Fitting a minibinder to an Alba-like domain

The chemical problem at this site was a surface of mixed character. Exposed leucines and isoleucines, which favor a greasy partner, lay among lysines, arginines and a glutamate, whose charges need either water or a polar partner. The target was an Alba-like domain-containing DNA/RNA-binding protein from Zygosaccharomyces, and the binder was a helical protein of 93 residues.

The target sequence was: MSTVEYRNNETGLQLSNYSECLKFIQEHVVPDMLTGSIPNHEMSYRKVTKNDSIRRMIDRLQSESTPTICVFSYGPHIQKMLSILEIYTKTMYKENKSVKLHQWNKLNWFVNKVESCNELIHTRRRVPILVVIIERDDDQQTSKVQLESKGFTRQS

The starting binder was: EEEEEEEEEEEEFKAYVKEFKEAYSGNRDEAMEAFEKFLKKFGLPPDSDSIEYLFEILAEFFGPDSEEFFEEFFEDFYDNVDEIREALEEVLQ

In silico complex, binder last:
């Protein structure tokens, strides 16, 4: 039996329910991490699961009209997400060698509590949540958004 | 021929995962080298910032007692390796 917590509160989630976990991340985790600093109309959101097609996700990322894209995933889905982001970056650079993409990463986590069958042993395991902010065309955004002050680490 | 080649790749994959898990519990630099060796063998770019960041996530979140989750994480990666390779080849051409 397991229970999933976020910030010490039970969520009612099942980790195997990708849709509900990703909805929770978009509605609660991302806003907590950004503290409402980024204008909503300038950001698009992209959920990633391990079942997503790389090509389709690249196409979706390229078609986004906003200057900022928030991409996020958790647990086993993170590998697919990072692969997609790597290939996306290379695709954008191949199409325009002058493009500047800035990628900002921040980790958060769910806590999964698993009880033994006799309730004498409890395990608590952190399940990573990765939130990535991609800024595509604003060289001055760091002074206005200040992602570093919110704990994001610049990858590129 | 394809069946035999697939068995060799699966055995190699399992060997690299075992090597990584052993190094991971004792030496971060050795675990990083094992992960890069795995990436190079399967035709993936070992110096990718995104993939190296994946290693940092593994190092931060998974200890020696996370073996089952760790195996699932790499199995999902292995299941996607052909799709990743094809997409990279398309971009790099």
């Amino acid at each position: 039996m397991s229970t999933v917590e976020y910030r010490n509160n039970e969520t009612g989630l099942q980790l195997s329910n990708y849709s509900e976990c990703l909805k929770f991340i978009q509605e609660h985790v991302v806003p907590d991490m950004l503290t409402g600093s980024i204008p909503n109309h300038e950001m698009s959101y992209r959920k990633v699961t391990k079942n997503d097609s790389i090509r389709r996700m690249i196409d979706r990322l390229q078609s986004e009209s906003t200057p900022t894209i928030c991409v996020f995933s958790y647990g086993p889905h993170i590998q697919k997400m990072l692969s997609i982001l790597e290939i996306y970056t290379k695709t954008m650079y191949k199409e325009n060698k002058s493009v500047k993409l800035h990628q900002w990463n921040k980790l958060n986590w769910f806590v999964n509590k698993v009880e033994s069958c006799n309730e004498l042993i409890h395990t608590r395991r952190r399940v990573p949540i990765l939130v990535v902010i991609i800024e595509r065309d604003d060289d001055q955004q760091t002074s206005k958004v200040q992602l570093e002050s919110k704990g994001f680490t610049r990858q590129s | 021929e394809e069946e035999e080649e697939e068995e060799e790749e699966e055995e190699e994959f399992k060997a690299y995962v075992k090597e990584f898990k052993e190094a991971y519990s004792g030496n971060r630099d050795e675990a990083m080298e094992a992960f890069e060796k795995f990436l190079k063998k399967f035709g993936l770019p070992p110096d990718s910032d995104s993939i190296e960041y994946l290693f940092e996530i593994l190092a931060e979140f998974f200890g020696p007692d996370s073996e089952e989750f760790f195996e699932e994480f790499f199995e999902d990666f292995y299941d996607n390796v052909d799709e990743i390779r094809e997409a990279l080849e398309e971009v790099l051409q």

Every structure and every change in binding you will hear about was computed, and none was measured.

At the start, the binder's third helix reached across the target's strands at Asn105, Leu107 and Trp109, while its fourth helix ran along the target helix carrying Gln79, Ser83 and Ile87. Each round put one or more swaps into the best design so far.

We begin with F61Y/D65E/V91L, after which the binder was predicted to bind far more loosely. Its Phe61, in the third helix, had packed against the target's Leu107, Trp109, Arg126 and Pro128. Its loop residue Asp65 had grazed the target's Arg125, and its Val91 had rested on the target's Lys90 and Thr91. The variant found no reliable pose. A hydroxyl may have been awkward in the greasy patch, but the swaps could not be separated.

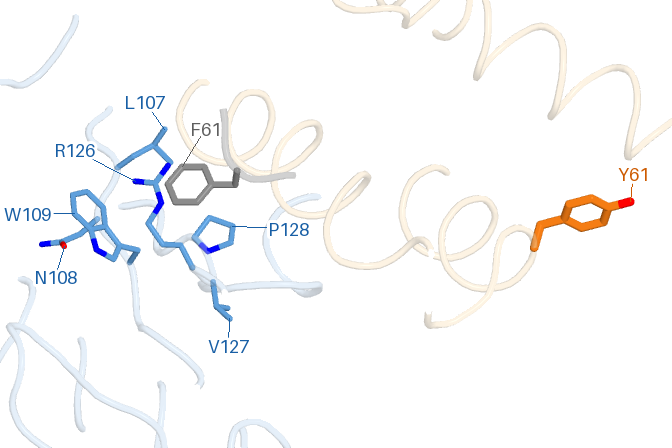
F61Y, overlaid on the earlier pose near the target's Leu107, Trp109, Arg126 and Pro128, with the old side chain gray, the new one orange and target residues blue. These views use one predicted model apiece and draw its polar contacts as dashes; the text follows the consensus of the predictions, so the two can differ.

The binder carrying D65Y/F69I/F77M was computed to bind less favorably than the starting design. Its Tyr65 packed on the target's Arg124 and Arg125 and hydrogen-bonded to the Arg124 backbone, and its Met77 kept the old contact with the target's Gln79. But its Ile69 lost the target's Gly75, and its Phe61 stopped packing on the target's Arg126 and Pro128. The lost packing may have outweighed the gains.

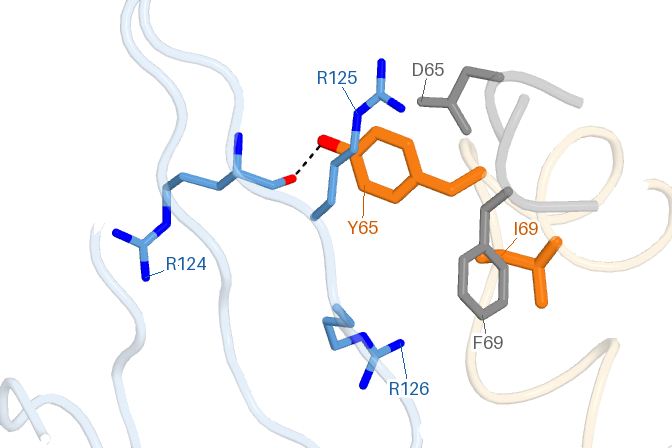
D65Y and F69I by the target's Arg124, Arg125 and Arg126, with the old binder overlaid on the new pose.

Adding F69V/E90R was expected to make binding much weaker, and no dependable complex emerged. In the fourth helix, the binder's Phe69 had covered the target's Gly75, and its Glu90 had formed a salt bridge with the target's Arg55. Shrinking the first and reversing the charge of the second could each have done harm.

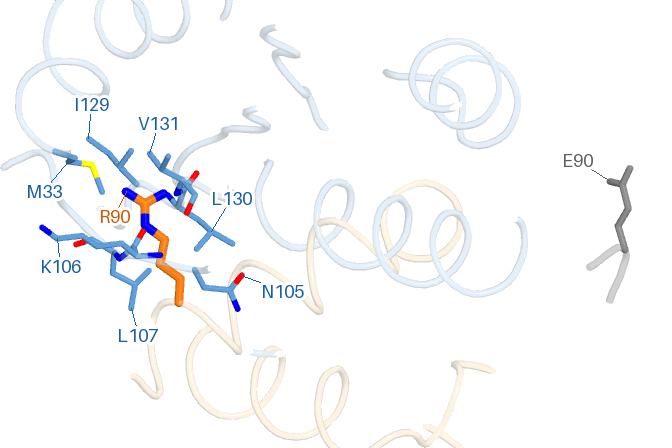
E90R, overlaid on the earlier pose, with the target's Asn105, Leu107 and Leu130.

P46F/F61M was predicted to improve binding, and both swaps were carried forward. The binder's loop residue Pro46 had made no lasting contact, and Phe46 just brushed the target's Glu86. Its Met61 kept the target's Leu107 and Pro128, gave up Trp109 and Arg126, and reached Ile78. The binder's Ile57 also shifted from the target's Leu107 to Leu82, and its Asp65 settled against the target's Arg126. Flexible methionine may have let the helix seat better, though neither swap was tested alone.

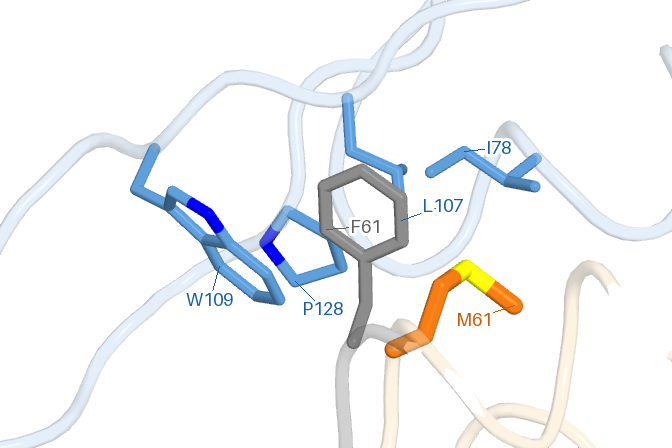
F61M among the target's Ile78, Leu107, Trp109 and Pro128, with the old binder overlaid on the new pose.

The I84V/E90F change sharply decreased the binder's predicted affinity. Its Ile84, in the fourth helix, had packed on the target's Ile54 and Ser83, which Val84 only skimmed. Its Phe90 lay against the target's Arg55 but lost the salt bridge, along with a backbone hydrogen bond to the target's Lys94. A ring was plausibly a poor substitute for that charge pair.

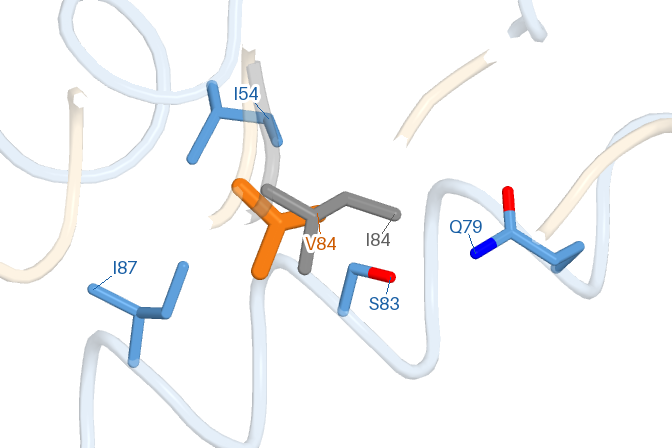
I84V beside the target's Ile54, Gln79, Ser83 and Ile87.

After E83K, the binder was expected to bind far more loosely, and this time a single swap was responsible. Its Glu83, in the fourth helix, had packed on the target's Ile54, accepted a hydrogen bond from that residue's backbone, and paired with the target's Lys80. The variant had no trustworthy pose. Lysine cannot accept that bond and would face a like charge, which probably explains the loss.

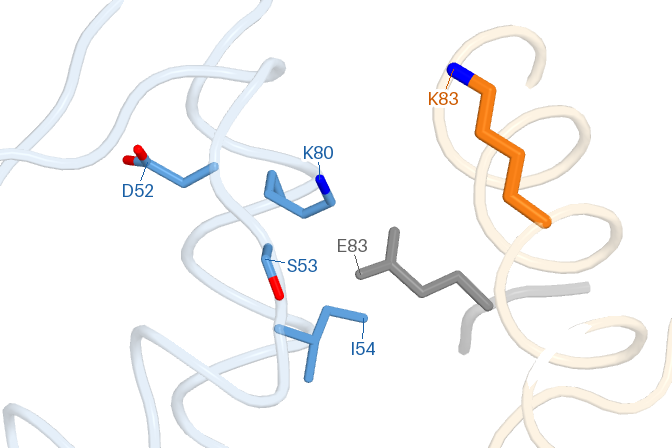
E83K, overlaid on the earlier pose, near the target's Ser53, Ile54 and Lys80.

In the calculations, M61L/P64R/E68T compared very poorly with the best design so far. The binder's Met61 had nestled among the target's Ile78, Leu107 and Pro128, its Glu68 had paired with the target's Arg125, and its loop residue Pro64 had held no steady contact. No convincing pose remained. Removing an acid and adding a base near the target's arginines may have hurt, as may the branching of leucine.

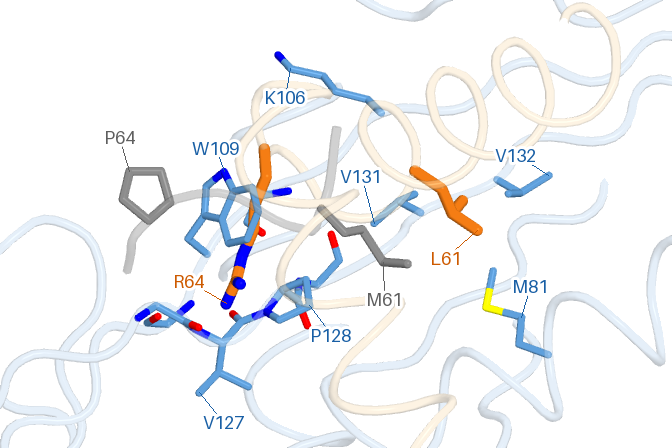
M61L and P64R, overlaid on the earlier pose, with the target's Trp109, Arg126 and Pro128.

Introducing D65N/E68K/A87K was expected to weaken binding greatly, and again the binder could not be placed reliably. Its Asp65 had lain against the target's Arg126, joined backbone to backbone, its Glu68 had bridged to the target's Arg125, and its small Ala87 had sat on the target's Ile87. All three swaps made the binder more positive against a surface rich in arginine, so repulsion was a reasonable suspect.

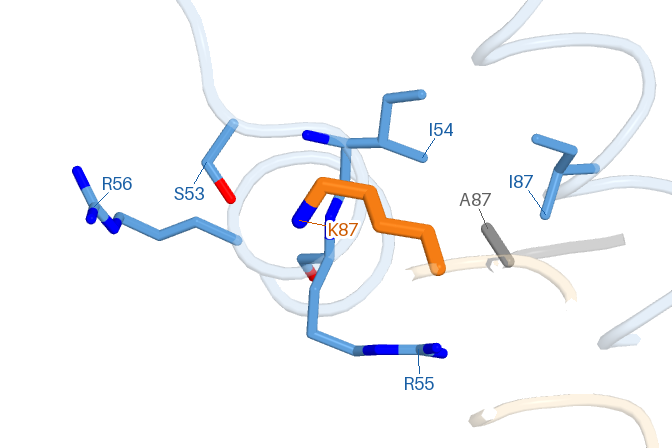
A87K, overlaid on the earlier pose, near the target's Ile54, Arg55 and Ile87.

I84L was predicted to impair binding severely. The binder's Ile84 had fitted against the target's Ile54 and Ser83, and with leucine there was no credible pose. Notice that these side chains have the same atoms. Leucine branches one carbon farther from the backbone, which suggests that this spot was sensitive to shape.

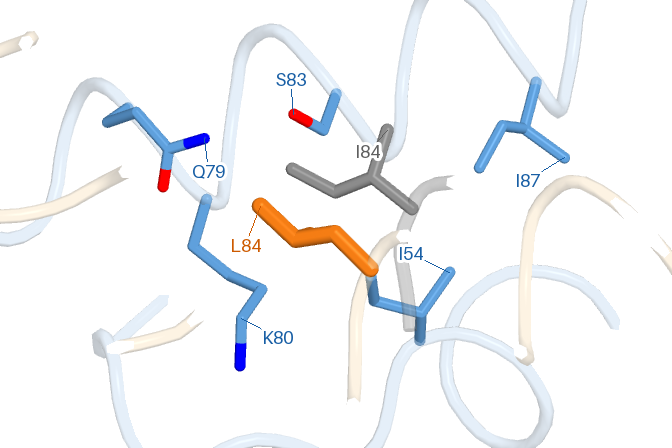
I84L with the target's Ile54, Lys80, Ser83 and Ile87.

The V91I change lowered the computed affinity. Near the end of the fourth helix, the binder's Val91 had packed on the target's Lys90 and Thr91, and Ile91 added the target's Ile87 and Lys94. Elsewhere, however, the binder's Glu68 lost the target's Arg125, and its Asn80 left the target's Lys80. The extra bulk may have nudged the whole helix, trading distant contacts for local ones.

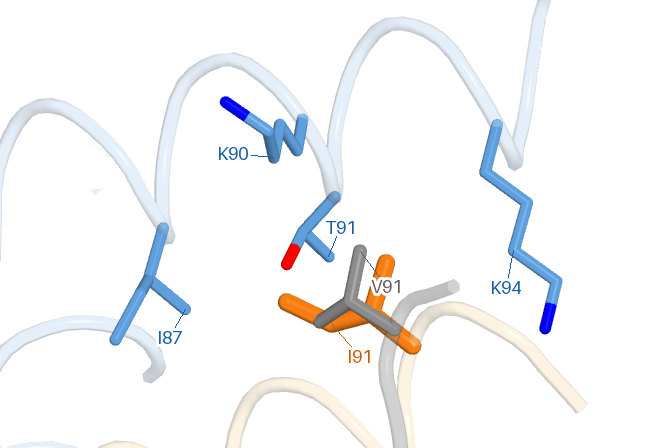
V91I against the target's Ile87, Lys90, Thr91 and Lys94.

After L88Y, the binder was predicted to bind about as before, and the swap was not kept. Its Leu88, in the fourth helix, had touched the target's Ile87. Tyrosine kept that contact, reached the target's Lys90, and both packed on and hydrogen-bonded to the target's Glu86. The binder's Tyr53 meanwhile lost Glu86, so gain and loss may have cancelled.

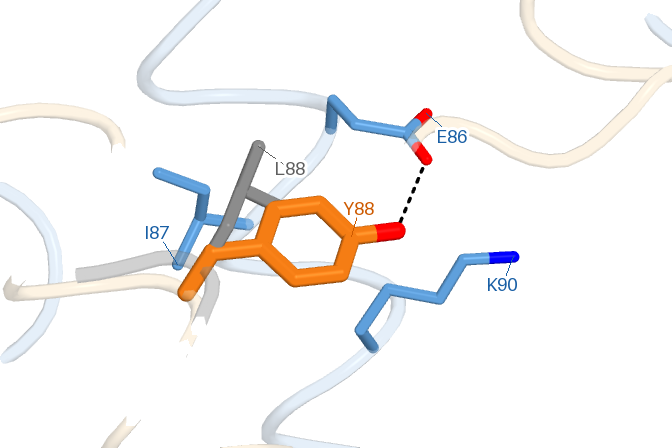
L88Y beside the target's Glu86, Ile87 and Lys90.

The binder with E60F/S66Q was computed to bind less well than the best design so far. Its Glu60, in the third helix, had packed on the target's Leu107, whereas Phe60 merely grazed the target's Arg126. Binder loop position 66 hardly touched that arginine before or after, and the neighboring Asp65 stopped packing on it. The ring apparently found no useful greasy contact.

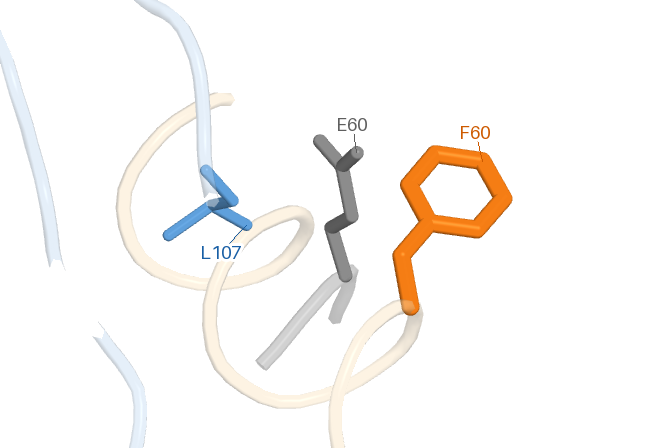
E60F and the target's Leu107.

Adding E60K was expected to make binding tighter, and it was carried forward. The binder's Lys60 packed on the target's Leu107, just as the glutamate had. Both side chains offer a flexible hydrocarbon stem that can lie on a leucine, but the contacts did not explain why lysine did better.

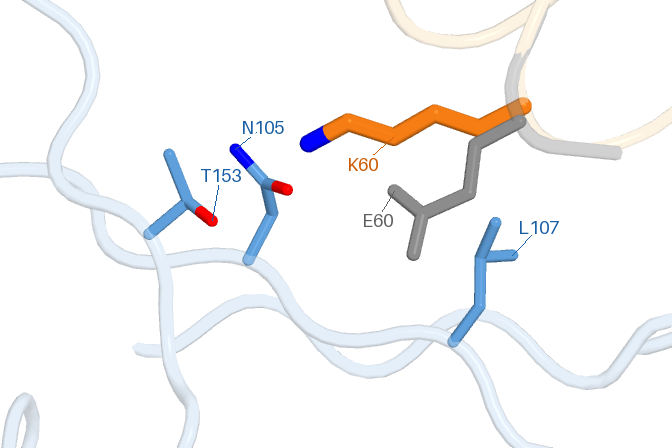
E60K near the target's Asn105, Leu107 and Thr153.

Y53R/L54F/F77H did great damage to the modelled binding, leaving no well-defined complex. In the third helix, the binder's Tyr53 and Leu54 had both packed on the target's Leu82 and Glu86, with Tyr53 also reaching the target's Gln155. In the fourth, its Phe77 had leaned on the target's Gln79. Putting charge and extra bulk beside Leu82 may have spoiled the fit, though no single swap could be blamed.

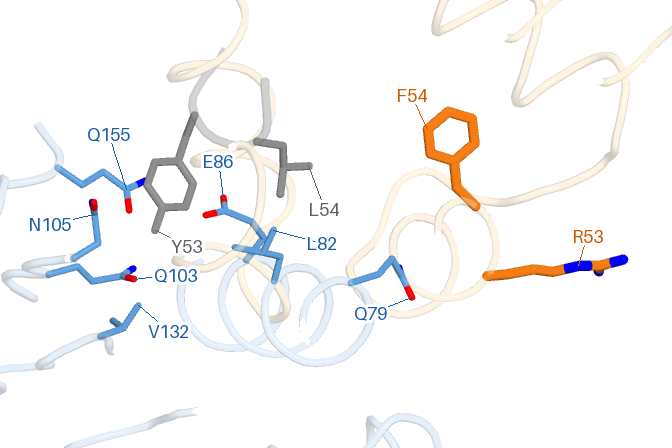
Y53R and L54F, overlaid on the earlier pose, near the target's Leu82, Glu86 and Gln155.

The F77L/I84V/E90D change raised the predicted affinity, and all three swaps were kept. Each smaller binder residue held its old partners on the target: Leu77 had Gln79, Val84 had Ile54 and Ser83, and Asp90 had Arg55 and Lys94. The binder's Lys60 gained a hydrogen bond to the target's Asn105, and its Phe69 moved from the target's Val127 onto Ile78. Perhaps the trimmed helix settled more snugly. Recall that I84V had fared badly alongside E90F, which now pointed toward the lost acid as the likelier cause.

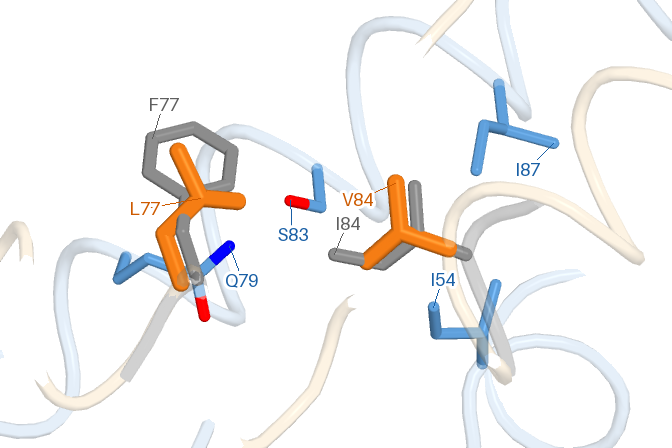
I84V and F77L with the target's Ile54, Gln79, Ser83 and Ile87.

After L54F/E56R/S66N, the binder was predicted to bind more loosely. Its Phe54 packed on the target's Leu82 and Glu86, as leucine had, while binder positions 56 and 66 stayed at the fringe of the interface. Its Asp65, however, lost a salt bridge to the target's Arg124. That may have mattered, but the contacts did not show which swap caused it.

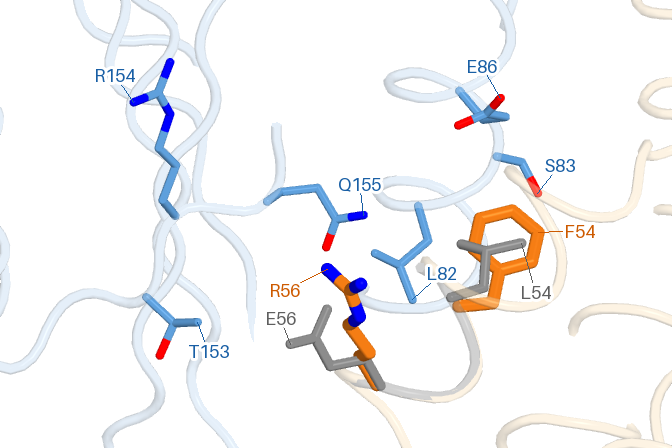
L54F and E56R near the target's Leu82, Glu86, Thr153 and Gln155.

The best design overall therefore carried P46F/E60K/F61M/F77L/I84V/E90D. It was predicted to bind far better than the starting design, with a confidently modelled interface.

Its sequence was: EEEEEEEEEEEEFKAYVKEFKEAYSGNRDEAMEAFEKFLKKFGLPFDSDSIEYLFEILAKMFGPDSEEFFEEFFEDLYDNVDEVREALEDVLQ

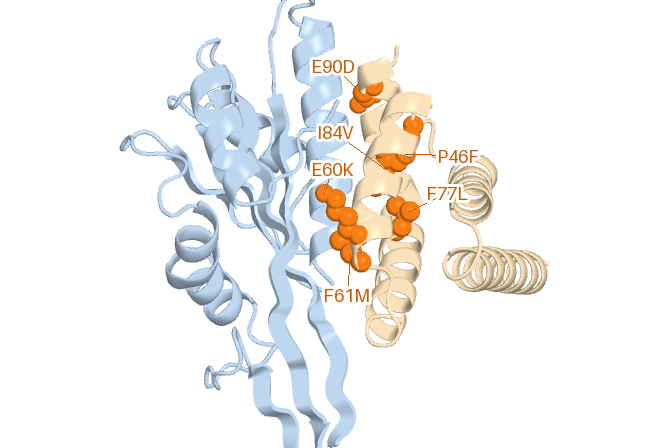
The whole final complex, with the target pale blue, the binder pale orange and the side chains that differ from the start as orange spheres.

So what did this target want? The predictions favored a greasy center, with the binder's Leu54, Ile57, Met61, Phe69 and Phe73 covering the target's Ile78, Leu82, Leu107 and Pro128, and its Tyr53 lying on the target's Glu86. Around that, they favored acids facing the target's bases: the binder's Glu83 at Lys80 and the Ile54 backbone, Asp90 at Arg55, and Asp65 and Glu68 at the run from Arg124 to Arg126. Binder position 60 preferred lysine, which ended up hydrogen-bonded to the target's Asn105 and Thr153.

Along the binder's fourth helix, the predictions favored compact side chains, with valine or isoleucine at 84, alanine at 87 and valine at 91, while 88 tolerated a tyrosine. The clearest things to avoid, each tested alone, were lysine at 83, leucine at 84 and isoleucine at 91. Removing the acids at 65, 68 or 90, or shrinking Phe69, also looked unfavorable, though only in combination with other swaps.